# Fitting a nanobody to a surface of oil and charge

Burying an oily side chain usually helps two proteins stick together, while burying an unpaired charge usually costs energy. This site, on a pyridoxamine 5'-phosphate oxidase family protein from Lactobacillus intestinalis, has both kinds of side chain, so a binder must cover one while accommodating the other.

Target sequence: MRKEIPVLTDDLIKEKFLDIIVASFQTMIFATIDDNNHGHSNAADIELRDGEKLVFSTIVNGAFYNRLKKHPYISITGLKGDKTMNSLAFTVNGKVKEVDSSYLNKIYETHPEMKDIDATDPDSSKDTLRPFAIEPIDGQVYY

Starting nanobody: QVQLQESGGGLVQPGGSLRLSCAASGTDASLFFMGWYRQAPGKERELVASIFIDDSTEYAESVEGRFTISRDNVKNTLYLQMNSLKPEDTAMYYCRDFIFDSWGQGTQVTVSS

All structures and effects on binding here come from a computer model's assessment of the interface, not from measurement. Residues are numbered sequentially along each chain, not by an antibody scheme. Every mutation is in the nanobody, and each mutant is built from and compared with the best design so far.

## 1. I99V

Problem: Is I99V, in CDR3, bad news for binding?

Solution: Yes, predicted binding weakens. I99 rests against the target's I20 and F90, whereas the valine mutant cannot be placed reliably. Being one carbon smaller may leave this oily patch underfilled.

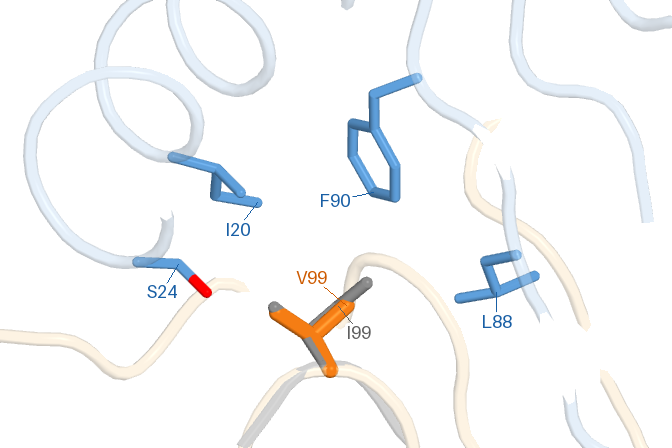
I99V overlaid on the earlier pose, with the old side chain gray, the new one orange, and target I20, S24, L88 and F90 blue. These views use one predicted model apiece and draw its polar contacts as dashes; the discussion ignores those that don't recur across predictions.

## 2. F100I

Problem: How does F100I, next along CDR3, change binding?

Solution: It erodes predicted binding. F100 lies against S24 on a target helix, and isoleucine leaves the pose uncertain. A flat ring may cover this spot better than a branched chain.

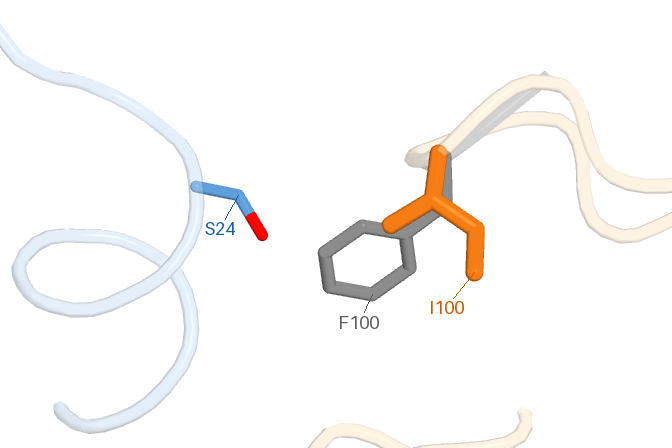
F100I beside target S24.

## 3. E58K

Problem: Is E58K, in CDR2, deleterious?

Solution: No, it is predicted to be advantageous and is carried forward. E58 only grazes the target's K3, while lysine lies against target Y143. Elsewhere, the nanobody's framework Y37 gains packing and a hydrogen bond with target T84, and its R96 forms a salt bridge with target D82. The benefit may come from the whole interface settling differently.

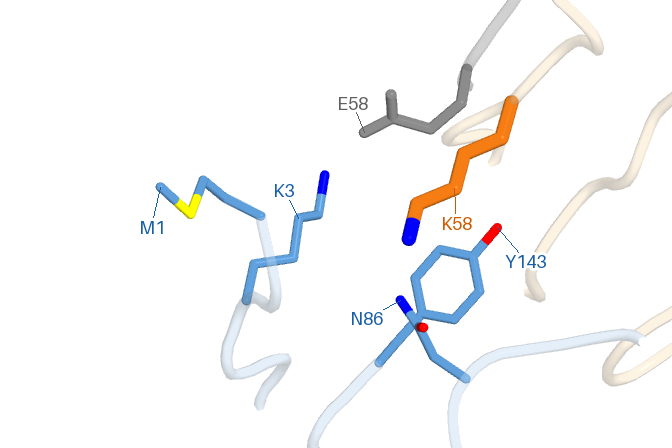
E58K with target K3, N86 and Y143.

## 4. I53F and K58E

Problem: What do I53F and K58E, both in CDR2, do together?

Solution: They severely impair predicted binding. I53 had touched the target's I13 and K16, and K58 its Y143, but now no dependable pose emerges. The ring may crowd the helix, though reversing the helpful charge swap also clouds the blame.

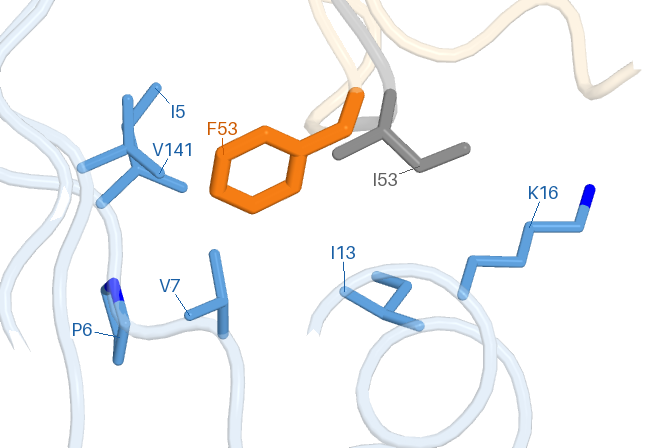
I53F overlaid on the earlier pose, near target I5, I13 and K16.

## 5. F98L

Problem: Is F98L, in CDR3, bad news?

Solution: No, the model calls it good news, and this mutant becomes the best design so far. Both side chains press against M85 in a target loop, so the contacts do not explain the gain.

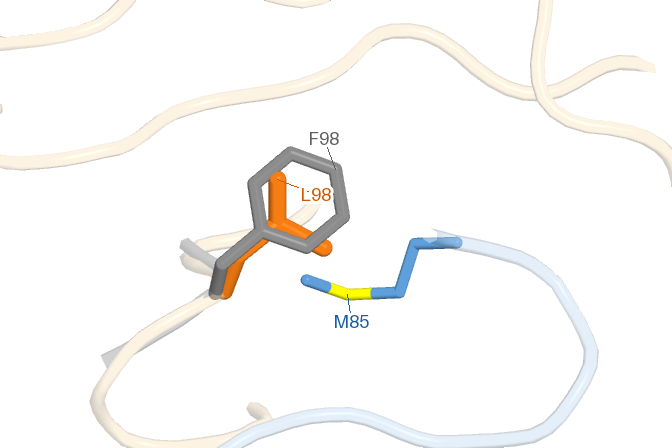
F98L beside target M85.

## 6. S56R

Problem: How does S56R, in CDR2, change binding?

Solution: Predicted binding falls sharply. Serine skims the target's I5 and Y143, and arginine leans on I5. Meanwhile, the nanobody's Y37 trades target T84 for D82 and N86, and its F33 loses target M85. The bulky newcomer seems to shift the whole binder.

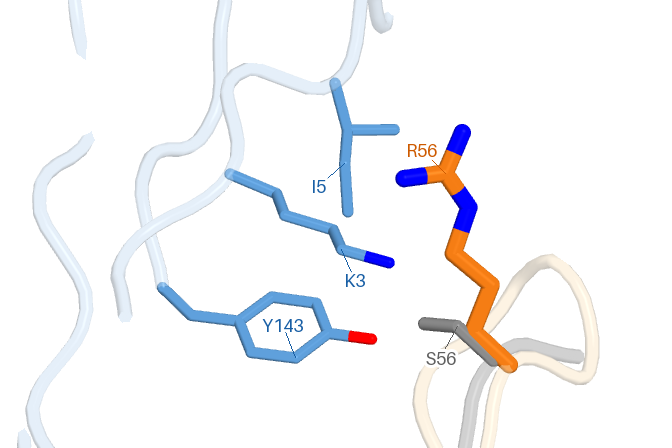
S56R with target K3, I5 and Y143.

## 7. S50G

Problem: Is S50G, also in CDR2, deleterious?

Solution: Yes, strongly so in the prediction. Serine only brushes the target's Y143, and glycine makes no lasting contact. Yet in CDR1, despite some new packing, F32 loses target F17 and F90, and S30 loses its backbone hydrogen bond to target K16. Flexible glycine may undermine the support for these loops.

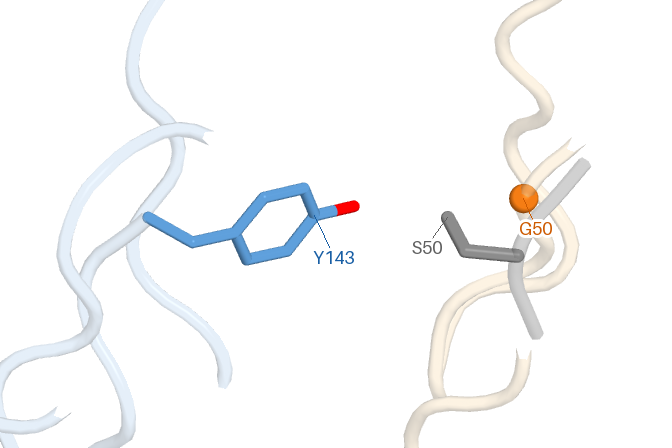
S50G near target Y143.

## 8. R96S

Problem: What does R96S, at the base of CDR3, do?

Solution: It greatly impairs computed binding, leaving no trustworthy pose. Serine has neither the reach nor the charge to replace arginine's salt bridge with the target's D82.

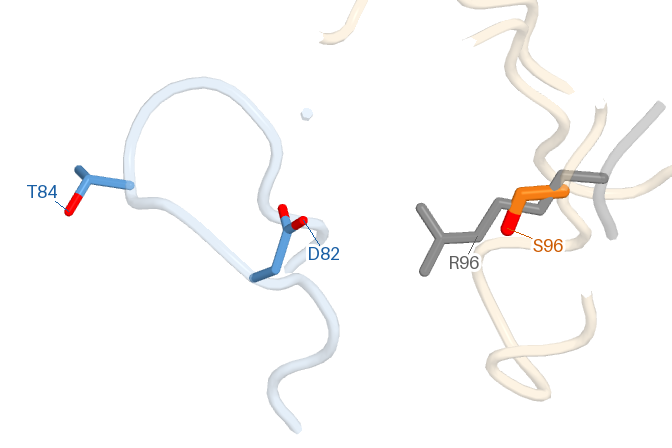
R96S with target D82 and T84.

## 9. R96G

Problem: Is R96G bad news for binding?

Solution: Yes, predicted binding drops. The bridge to target D82 disappears, as does the hydrogen bond from the nanobody's Y37 to target T84, and its F33 moves from target M85 to N86 and S87. The bridge probably helps hold the binder in register, though that does not explain why glycine costs less than serine.

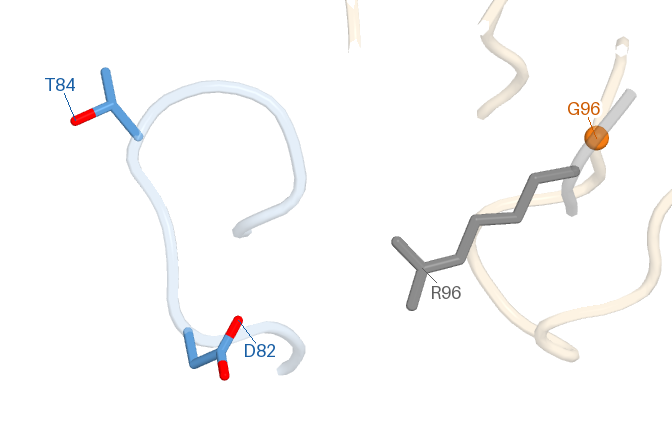
R96G with target D82 and T84.

## 10. I53R

Problem: How does I53R, in CDR2, change binding?

Solution: It erodes predicted binding badly. Isoleucine nestles against the target's I13 and K16, but with arginine the model finds no convincing arrangement. A long, positive side chain plausibly suits neither an oily neighbor nor another positive charge.

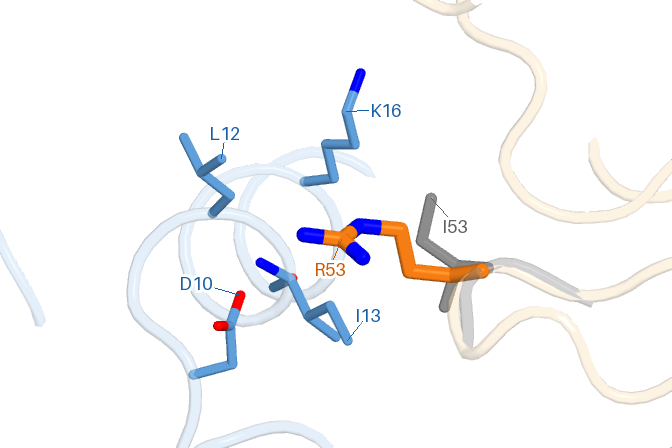
I53R overlaid on the earlier pose, near target D10, L12, I13 and K16.

## 11. F32V

Problem: Is F32V, in CDR1, deleterious?

Solution: Yes, according to the model. The ring spans the target's K16, F17, I20 and F90, while valine reaches only K16 and I20. The nanobody's I99 also loses F90, and its new backbone hydrogen bond to target S24 apparently cannot repay the lost packing.

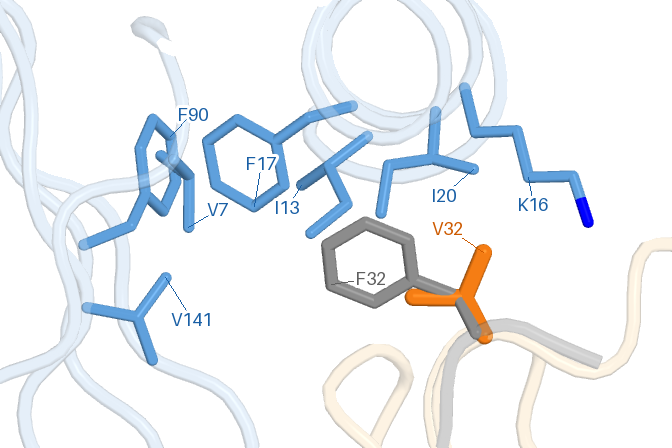
F32V with target K16, F17, I20 and F90.

## 12. K58Y

Problem: What does K58Y, in CDR2, do to binding?

Solution: It markedly impairs predicted binding. Lysine now only skirts the target's N86 and Y143. Tyrosine holds on to neither, although the nanobody's S56 gains a hydrogen bond to Y143. Such light contacts hardly explain so large a loss.

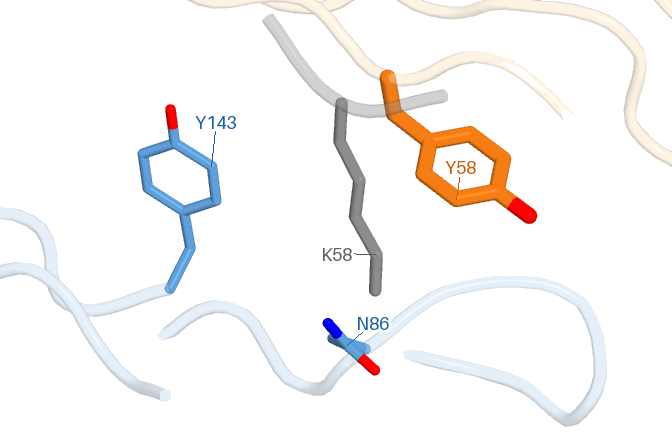
K58Y with target N86 and Y143.

## 13. D54S and R96M

Problem: Are D54S in CDR2 and R96M in CDR3 bad news together?

Solution: Yes, the pair lowers predicted binding. Packing at position 54 against the target's I5 fades to a light touch, and uncharged methionine cannot bridge to target D82. The nanobody's Y37 again lets go of target T84. This resembles R96G, but the two mutations' effects cannot be separated.

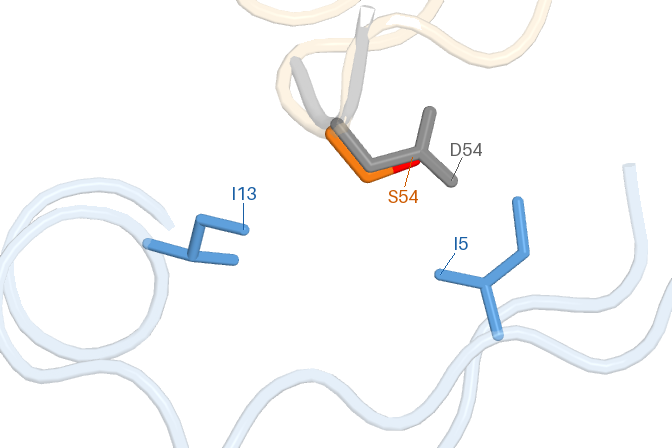
D54S with target I5 and I13.

## 14. I53L and L98F

Problem: How do I53L in CDR2 and L98F in CDR3 change binding?

Solution: They boost predicted binding, and both are carried forward. L53 keeps the target's I13 and exchanges K16 for I5, while F98 touches target L88 as well as M85. The nanobody's L47 gains target M85 and its D54 hydrogen-bonds to target Y143, though CDR1 gives up some contacts. This comparison alone cannot divide the credit.

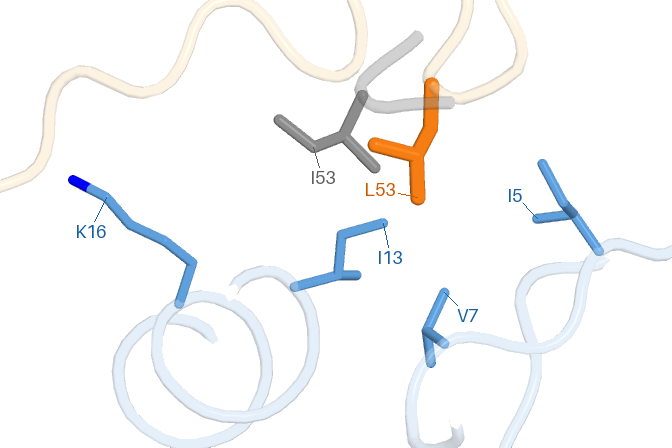
I53L with target I5, V7, I13 and K16.

## 15. F98L

Problem: With L53 now in place, is F98L deleterious?

Solution: Yes, the computed loss is large. Leucine keeps the target's M85 but misses L88, and the nanobody's L47 loses M85. The mutation that helped alongside I53 hurts alongside L53, suggesting that this pose needs the ring's extra reach.

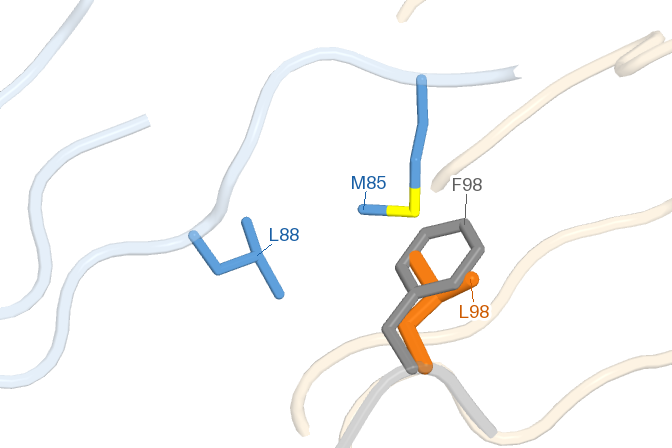
F98L with target M85 and L88.

## 16. F32D

Problem: What does F32D, in CDR1, do to binding?

Solution: It heavily impairs predicted binding. Phenylalanine covers the target's K16 and I20. Aspartate forms a salt bridge with K16 but sits against oily I20, probably a costly place for a charge. The nanobody's Y37 and L47 also lose target T84 and M85, respectively.

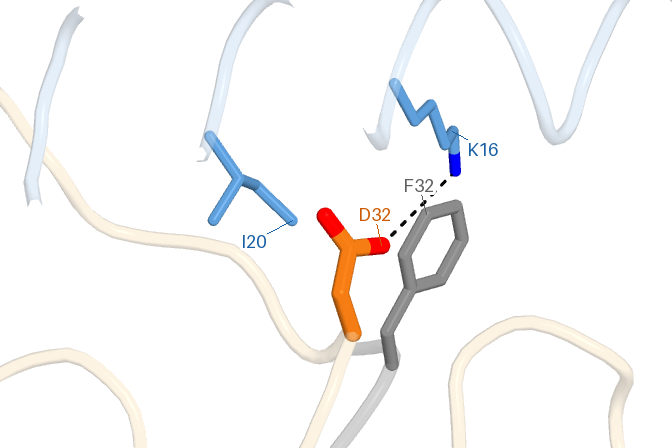
F32D with target K16 and I20.

## 17. D54M and R96K

Problem: Are D54M in CDR2 and R96K in CDR3 bad news together?

Solution: Yes, predicted binding is far weaker, with no reliable pose. D54 had packed against the target's I5, hydrogen-bonded to Y143 and formed a salt bridge with K3, and methionine cannot replace those polar links. Lysine keeps R96's charge but may meet target D82 less well. Either mutation could be responsible.

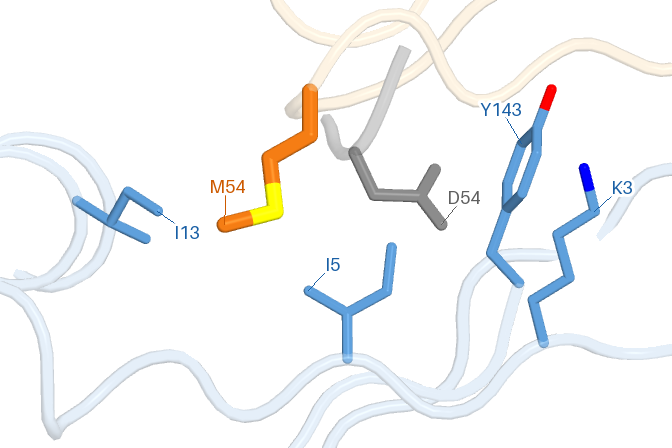
D54M with target K3, I5, I13 and Y143.

## What this target wants

The best design overall is mutant 14, which differs from the start only by I53L and E58K. Its modelled interface is confident, and its predicted binding is far better than the starting nanobody's.

Final sequence: QVQLQESGGGLVQPGGSLRLSCAASGTDASLFFMGWYRQAPGKERELVASIFLDDSTKYAESVEGRFTISRDNVKNTLYLQMNSLKPEDTAMYYCRDFIFDSWGQGTQVTVSS

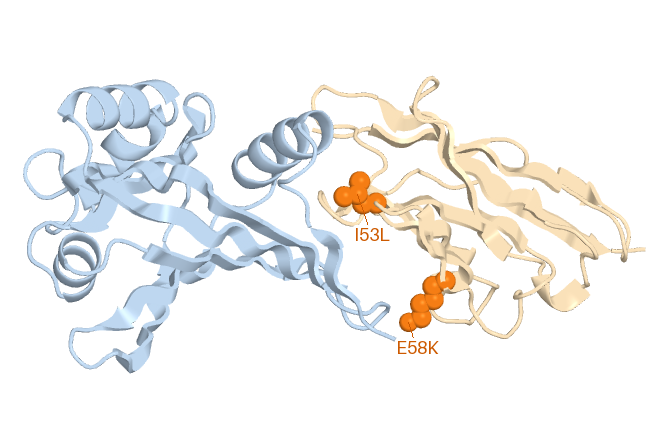
The final complex, with the target pale blue, the nanobody pale orange and side chains that differ from the start as orange spheres.

The predictions favor generous nonpolar coverage: F32 over the target's K16 and I20, I99 against its I20 and F90, and F100 over its A23 and S24. Position 53 suits a medium aliphatic side chain near target I13. With leucine there, position 98 prefers phenylalanine, spanning target M85 and L88. The nanobody's F33 and F52 add aromatic packing on the target's strands, though neither was varied.

Among polar residues, the predictions favor R96 paired with target D82, with framework Y37 holding target T84 nearby. D54 pairs with target K3 and Y143, although it was never mutated alone. Serines at 50 and 56 and lysine at 58 beat the alternatives tried, despite their modest contacts.

The predictions argue against shrinking the side chains at 32, 99 or 100, putting aspartate at 32 or arginine at 53 or 56, and giving up the salt bridge at 96. Position 98 adds a caution: a mutation favored in one design needs checking again once the rest of the interface changes.